The target is a type II toxin-antitoxin system VapC family toxin from Bacteroidota.

Target sequence: MEQRYLIDTNVIIDNFGNKLTEKGKMLLYSVDVIISAVTKIELLGWMNATEMQLLPLYAFIDIATILPIDDAVIEKTITIRQTKKIALGDAIISATALVHNLTIISRNTSDFKNIDNLMVVNPYED

Starting binder: DEEDEEDIRRALELIRRFRALARRDDGDDEEEIRRLAAAFLEIVKEFLSGSGSPEDIFIAFILAYIVFKLLRKRLERLERREQ

Computed backbone of the complex, before any changes:
Amino acid sequence: MEQRYLIDTNVIIDNFGNKLTEKGKMLLYSVDVIISAVTKIELLGWMNATEMQLLPLYAFIDIATILPIDDAVIEKTITIRQTKKIALGDAIISATALVHNLTIISRNTSDFKNIDNLMVVNPYED
Amino acid sequence: DEEDEEDIRRALELIRRFRALARRDDGDDEEEIRRLAAAFLEIVKEFLSGSGSPEDIFIAFILAYIVFKLLRKRLERLERREQ
Repeated sequence: MEQRYLIDTNVIIDNFGNKLTEKGKMLLYSVDVIISAVTKIELLGWMNATEMQLLPLYAFIDIATILPIDDAVIEKTITIRQTKKIALGDAIISATALVHNLTIISRNTSDFKNIDNLMVVNPYED
Repeated sequence: DEEDEEDIRRALELIRRFRALARRDDGDDEEEIRRLAAAFLEIVKEFLSGSGSPEDIFIAFILAYIVFKLLRKRLERLERREQ
């Protein structure tokens, strides 16, 4: 069974240029680029970004699979927020991963702890 | 402004060319791919030689990652066809 991943915004913004572990590098280079609509909003919603900064991000979005905030994701997000104290964006990302059976790649695994059945991998740790 | 913007435009043009090559099913364009990759790397090096700011490093990495994924996608397509 092939494991698929949802890449969280913080990994993308942390510029991959920071010191990833060798395992983290292999992971990020091997996975399909799948992101939440929340991540698209966060990347392109860069305050005061110039056109020259945004154009590469648009090109990145063009190679990505963007998972929508559809009814299934909305319903799962609602359930998560009824039972866990969590920021809205993190709840939507968590719900997206659960609905699509994806493991989240994120630096901040604590943001996702205590969400039932959610798998999270930190590419900066072994 | 002007040199960094030109470098980004040139890199995006090369990405458009990589994207076209990635979509082809016939392709043993290995020479063309190597040529484009070398040109792309020179543009990124030139871009980073300017300021080296965190924002520039981020942009350079995004551009490089896009090229890598386009090349991987082409490789996967060719492997499926060749089996």

All structures and outcomes described here are computational predictions, not experimental measurements.

## Round 1: I8F, F61N, F68H

The binder's Ile8 rests on target Met52 and Pro56, its Phe61 on Asn15 and Phe16, and its Phe68 on Tyr29. Mutating all three is disfavored by the calculation. Phe8 adds target Leu55, Asn61 hydrogen-bonds to Asn18 and the Phe16 backbone, and His68 to the Tyr29 backbone. These gains don't explain the decline, and no mutation can yet be singled out.

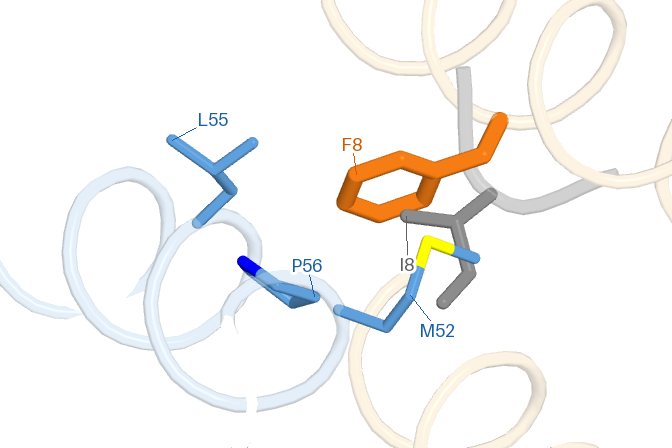
I8F beside target Met52, Leu55 and Pro56, with the old side chain gray, the new one orange and target residues blue. Dashes in these pictures mark polar contacts in a single prediction; the text follows the consensus of the predictions, so the two can differ.

## Round 2: I8F

Now only binder Ile8, against target Met52 and Pro56, changes. Predicted affinity falls sharply. The phenylalanine trades Met52 for Leu55, and binder Phe58 leaves target Ile12 and Ile13. The ring may be too bulky, shifting how the helices sit.

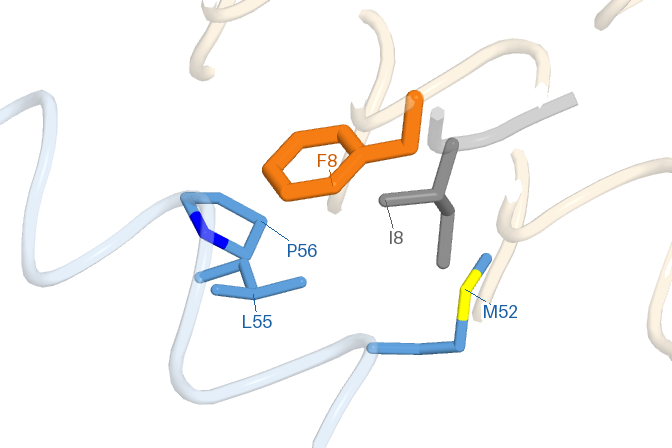
I8F with target Met52, Leu55 and Pro56.

## Round 3: E5F, R9S, I59K

Binder Glu5 and Arg9 lean on target Met52, while binder Ile59 meets Gln53 and Pro56. The combination is predicted to be severely damaging. No reliable bound arrangement emerges. Lysine's charge beside the nonpolar proline is one possible cause.

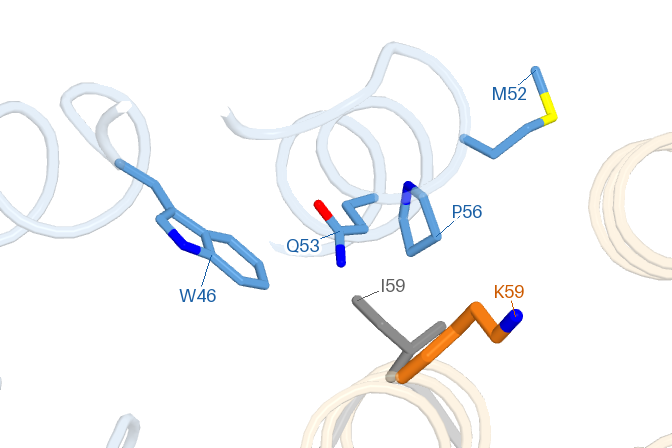
I59K laid onto the earlier design's pose, near target Trp46, Met52, Gln53 and Pro56.

## Round 4: F68H

Binder Phe68 lies against target Tyr29. Histidine is predicted to be harmless but no better, so the incumbent stays. It keeps the contact and hydrogen-bonds to the Tyr29 backbone, suggesting that a smaller, polar ring serves equally well.

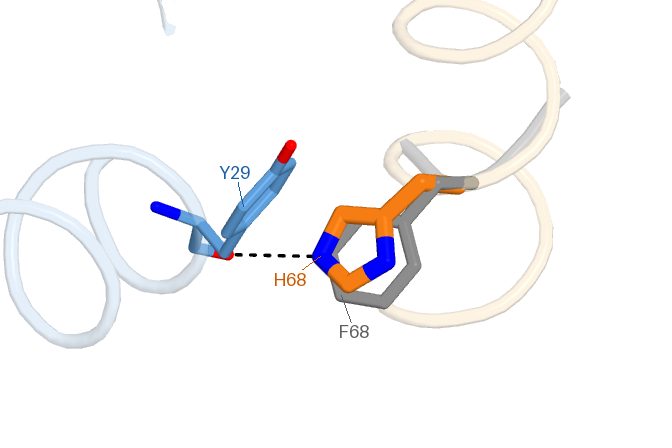
F68H beside target Tyr29.

## Round 5: R9Y

Binder Arg9 touches target Met52. With tyrosine, predicted affinity holds steady, and the mutation is not kept. The ring also reaches target Leu55, apparently too peripheral a gain to matter alone.

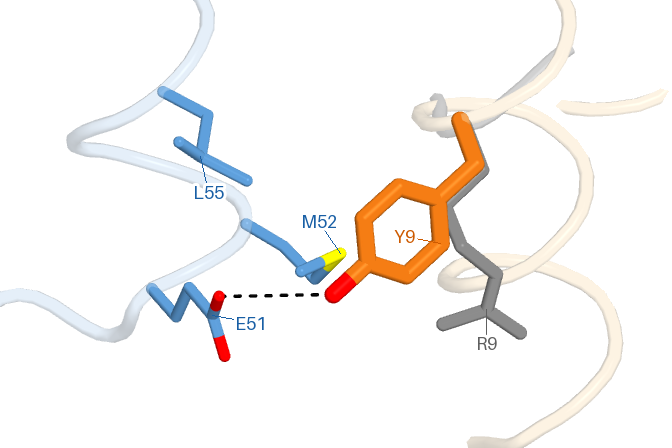
R9Y near target Glu51, Met52 and Leu55.

## Round 6: E5I, F61D, I66E

Binder Glu5 contacts target Met52, binder Phe61 meets Asn15 and Phe16, and binder Ile66 nestles among Ala59, Phe60 and Ile63. The calculation strongly disfavors the set. The binder cannot be placed with confidence. Burying carboxylates against hydrophobic surface is probably costly, although neither is tested alone.

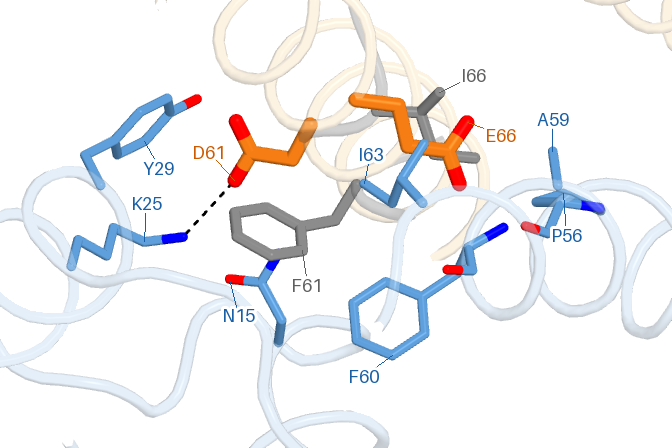
I66E and F61D near target Asn15, Ala59, Phe60 and Ile63.

## Round 7: E55Y, F61L, I66T

Binder Glu55 touches target Trp46, binder Phe61 covers Asn15 and Phe16, and binder Ile66 spans Ala59, Phe60 and Ile63. Together the mutations are predicted to be very harmful. Tyr55 adds a hydrogen bond to the target's Gln53 backbone and Leu61 meets Ile13 and Phe16, but Thr66 retains only Ile63. Poorer filling of that hydrophobic patch may contribute.

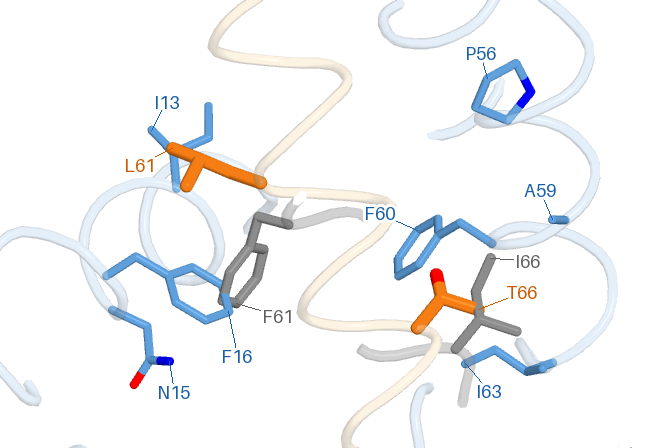
I66T and F61L near target Ile13, Phe16, Ala59, Phe60 and Ile63.

## Round 8: F58T

Binder Phe58 sits among target Ile12, Ile13, Asn15, Trp46 and Leu57. Predicted affinity falls with threonine. It only grazes the target, and binder Ile59 loses Gln53 and Pro56. The small side chain probably leaves this largely nonpolar site underfilled.

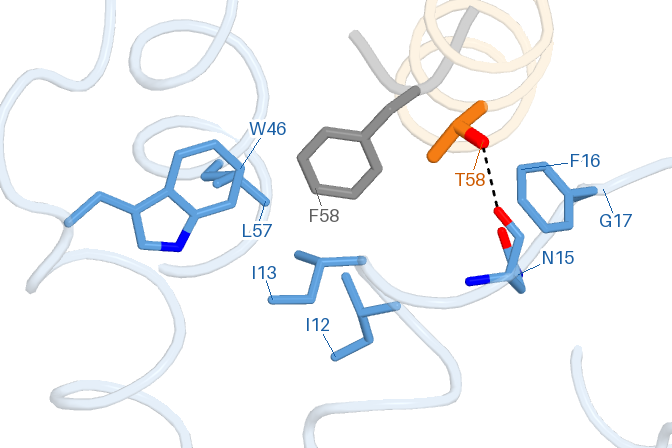
F58T among target Ile12, Ile13, Asn15, Phe16, Trp46 and Leu57.

## Round 9: F58E

The same binder ring, between target Ile13, Trp46 and their neighbors, becomes glutamate. This is predicted to be damaging. Glu58 reaches only target Gly17, and new salt bridges elsewhere do not compensate. Both replacements suggest a need for hydrophobic bulk.

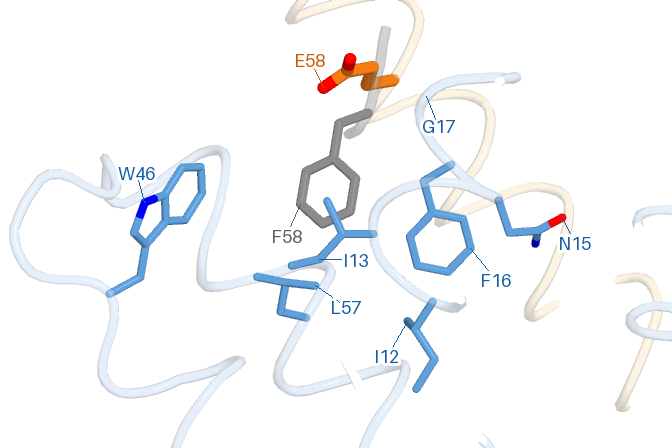
F58E near target Ile13, Gly17, Trp46 and Leu57.

## Round 10: E76Q

Binder Glu76 has no lasting contact with the target. Glutamine is predicted to be tolerated, without benefit, and is not adopted. It makes no stable contact either, so this charge appears to matter little.

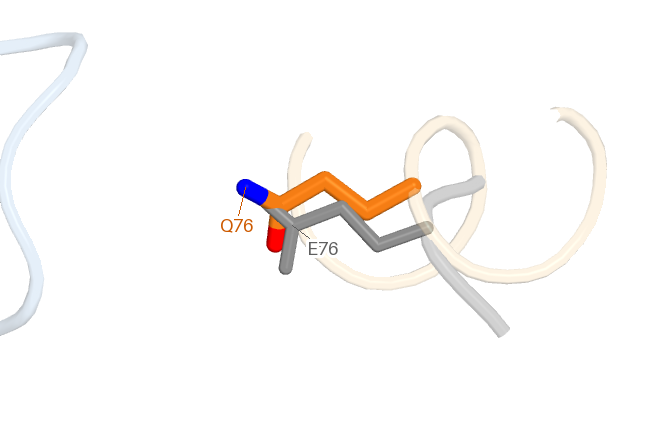
E76Q, with no target residue close enough to draw.

## Round 11: E5M

Binder Glu5 lies against target Met52. The calculation disfavors methionine. It keeps Met52 and adds Glu51, while binder Phe58 loses target Ile12 and Trp46. The local contacts offer no clear explanation.

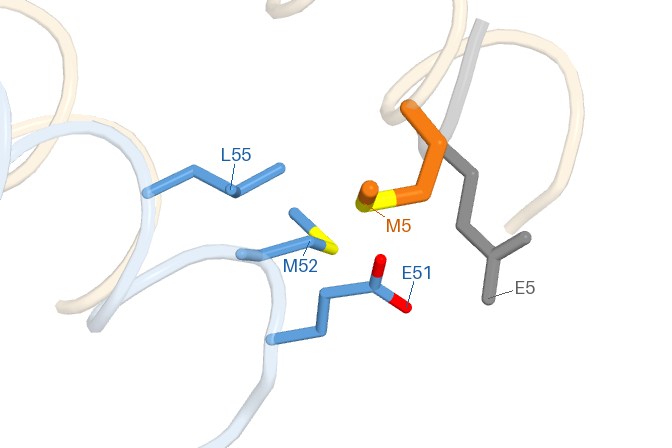
E5M beside target Glu51, Met52 and Leu55.

## Round 12: E5R, R9Y, I59E

Binder Glu5 and Arg9 both contact target Met52, and binder Ile59 rests on Gln53 and Pro56. Predicted affinity falls steeply. The model finds no dependable placement. R9Y was neutral alone, so suspicion falls on the others. As in round 3, position 59 gains a charge, but position 5 also changes.

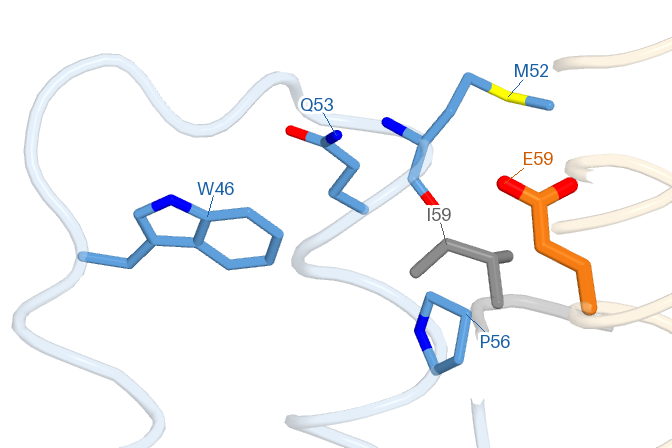
I59E near target Trp46, Met52, Gln53 and Pro56.

## Round 13: R19Y, I62M, R72Y

Binder Arg19 brushes target Asp62 and Ile63, and binder Ile62 fits against Pro56, Leu57 and Phe60. Binder Arg72 pairs with target Asp32 and hydrogen-bonds to the Ser30 backbone. The trio is predicted to be highly damaging. With no trustworthy complex to inspect, either the lost positive charges or the reshaped central side chain could be responsible.

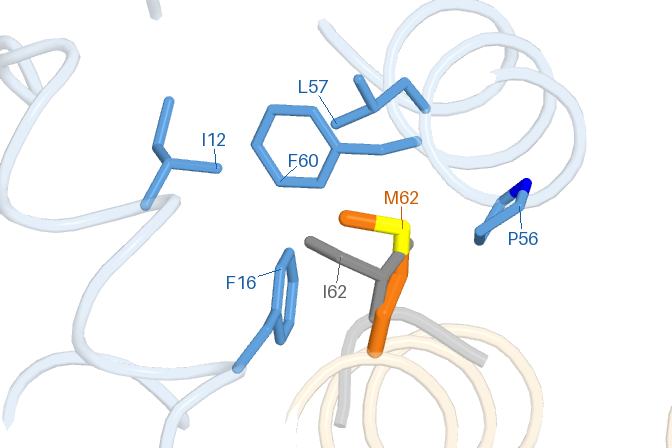
I62M among target Ile12, Phe16, Pro56, Leu57 and Phe60.

## Round 14: F61N

Binder Phe61, against target Asn15 and Phe16, changes alone. Asparagine is favored by the calculation, and this design becomes the incumbent. Asn61 still touches target Phe16 and hydrogen-bonds to its backbone and to Asn18. Binder Phe58 trades target Ile12 and Asn15 for Phe16, and binder Arg19 forms a salt bridge with Asp62.

A neutral amide probably satisfies polar groups here that phenylalanine cannot. In hindsight, I8F is the likely liability in round 1.

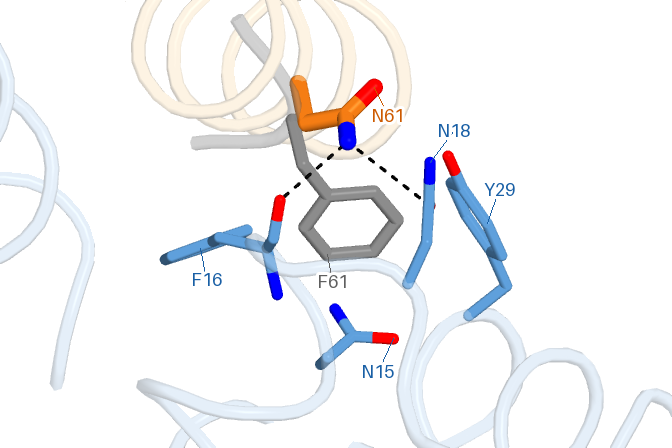
F61N beside target Asn15, Phe16, Asn18 and Tyr29.

## Round 15: I8F, I66V, K69Q

Binder Ile8 touches target Met52 and Pro56, and binder Ile66 meets Ala59, Phe60 and Ile63. Binder Lys69 hydrogen-bonds to the target backbone at Leu28, Tyr29 and Val31. Relative to the new incumbent, predicted affinity falls. Val66 keeps the same partners, Gln69 preserves those hydrogen bonds, and Phe8 adds target Leu55. The contacts show no obvious fault, though round 2 makes I8F a suspect.

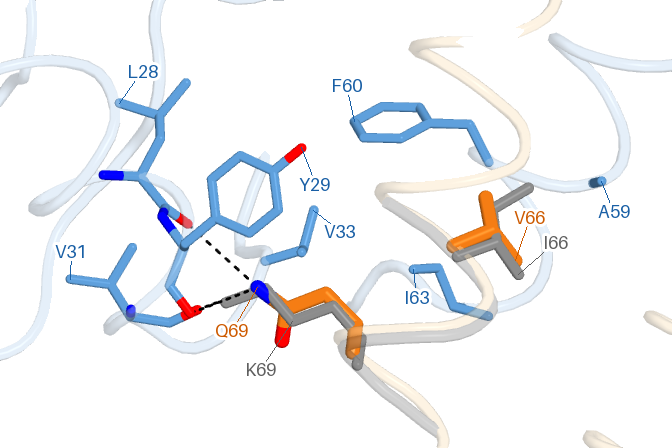
K69Q and I66V near target Leu28, Tyr29, Val31, Ala59, Phe60 and Ile63.

## Round 16: R9Y, R19K, K69Q

In the incumbent, binder Arg9 lacks a stable partner, binder Arg19 pairs with target Asp62, and binder Lys69 bonds to the backbone of Leu28, Tyr29 and Val31. The combination is predicted to be advantageous, and all three mutations join F61N.

Tyr9 hydrogen-bonds to target Glu51 and lies against Leu55, while Lys19 maintains the Asp62 salt bridge. Gln69 keeps the bonds to target Leu28 and Val31 and touches Val33 and Ile63. Binder Lys73 now pairs with target Asp32. Tyrosine may suit its mixed polar and nonpolar site, and glutamine may be cheaper to bury than lysine, but the credit cannot be divided.

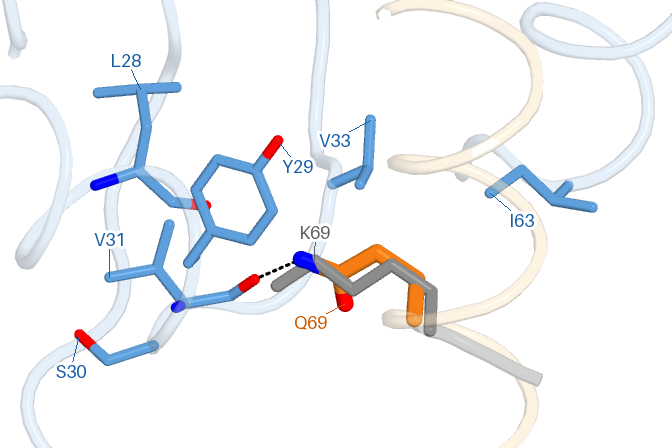
K69Q among target Leu28, Tyr29, Ser30, Val31, Val33 and Ile63.

## Round 17: I8F

Binder Ile8 now touches only target Met52. Phenylalanine is predicted to be harmful. It adds Leu55 and Pro56, so missing contacts don't explain the result. Every design carrying this ring has lost ground, consistent with a poor steric fit.

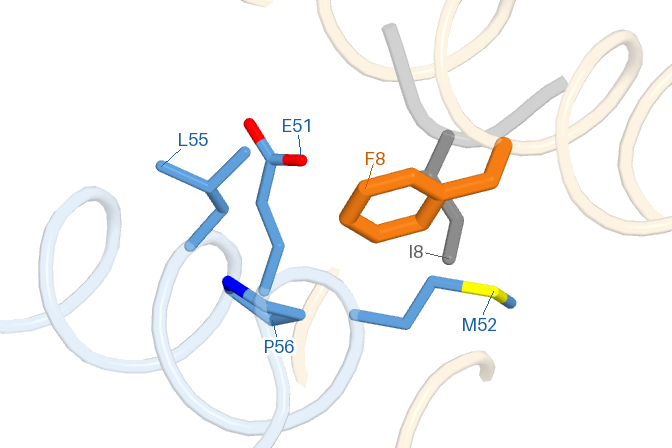
I8F near target Glu51, Met52, Leu55 and Pro56.

## Round 18: D1L, F68W, L70W

Binder Asp1 skims target Met52, binder Phe68 meets Tyr29, and binder Leu70 meets Ile63. These mutations are disfavored by the calculation. Leu1 finds no lasting partner, both tryptophans keep their predecessors' contacts, and Trp68 bonds to the target's Tyr29 backbone. However, binder Gln69 loses its bond to Leu28, and binder Lys73 its salt bridge to Asp32. The larger rings may disturb these neighbors.

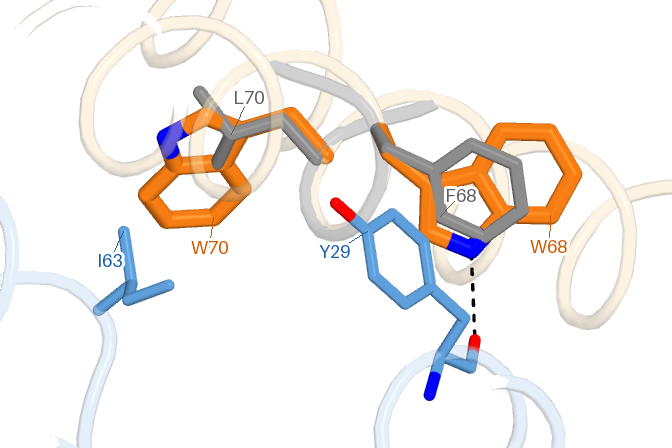
F68W and L70W beside target Tyr29 and Ile63.

## What the predictions favor

The best design is that of round 16, carrying R9Y, R19K, F61N and K69Q. Its predicted affinity is far above the starting binder's, and its interface is modelled with confidence.

Final binder: DEEDEEDIYRALELIRRFKALARRDDGDDEEEIRRLAAAFLEIVKEFLSGSGSPEDIFIANILAYIVFQLLRKRLERLERREQ

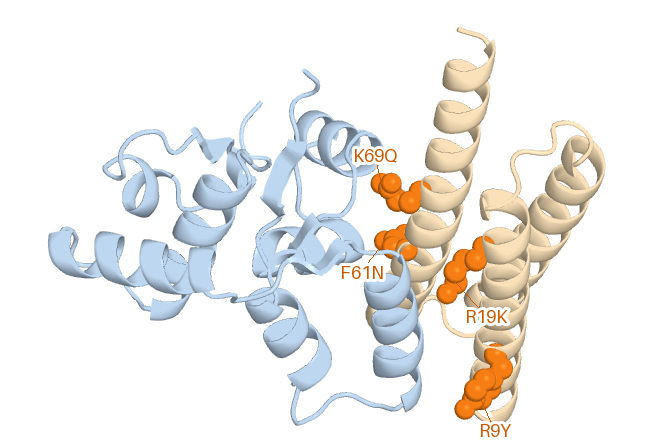
The final complex, with the target pale blue, the binder pale orange and the side chains that differ from the start as orange spheres.

The predictions favor a hydrophobic face on the binder's third helix. Phe58, Ile62, Tyr65 and Ile66 cover the target surface formed by Ile13, Phe16, Tyr29, Pro56, Leu57, Phe60 and Ile63. Bulk at position 58 has the most direct support, since Ile62 and Ile66 changed only in combinations and Tyr65 never did.

Around that face, the favored groups are polar. Binder Asn61, the only mutation to help alone, bonds to target Asn18 and the Phe16 backbone. Binder Gln69 bonds to the Leu28 and Val31 backbone. Positive residues at binder positions 19, 72 and 73 meet target Asp62 and Asp32. On the first helix, the best design keeps Glu5 and Ile8 against target Met52 and places Tyr9 by Glu51 and Leu55.

The calculations argue against phenylalanine at binder position 8, methionine at 5, and a small or charged residue at 58. Less certainly, they argue against charge at 59 or 61, polar residues at 66, and paired tryptophans at 68 and 70. Added contacts alone are a poor guide to predicted affinity.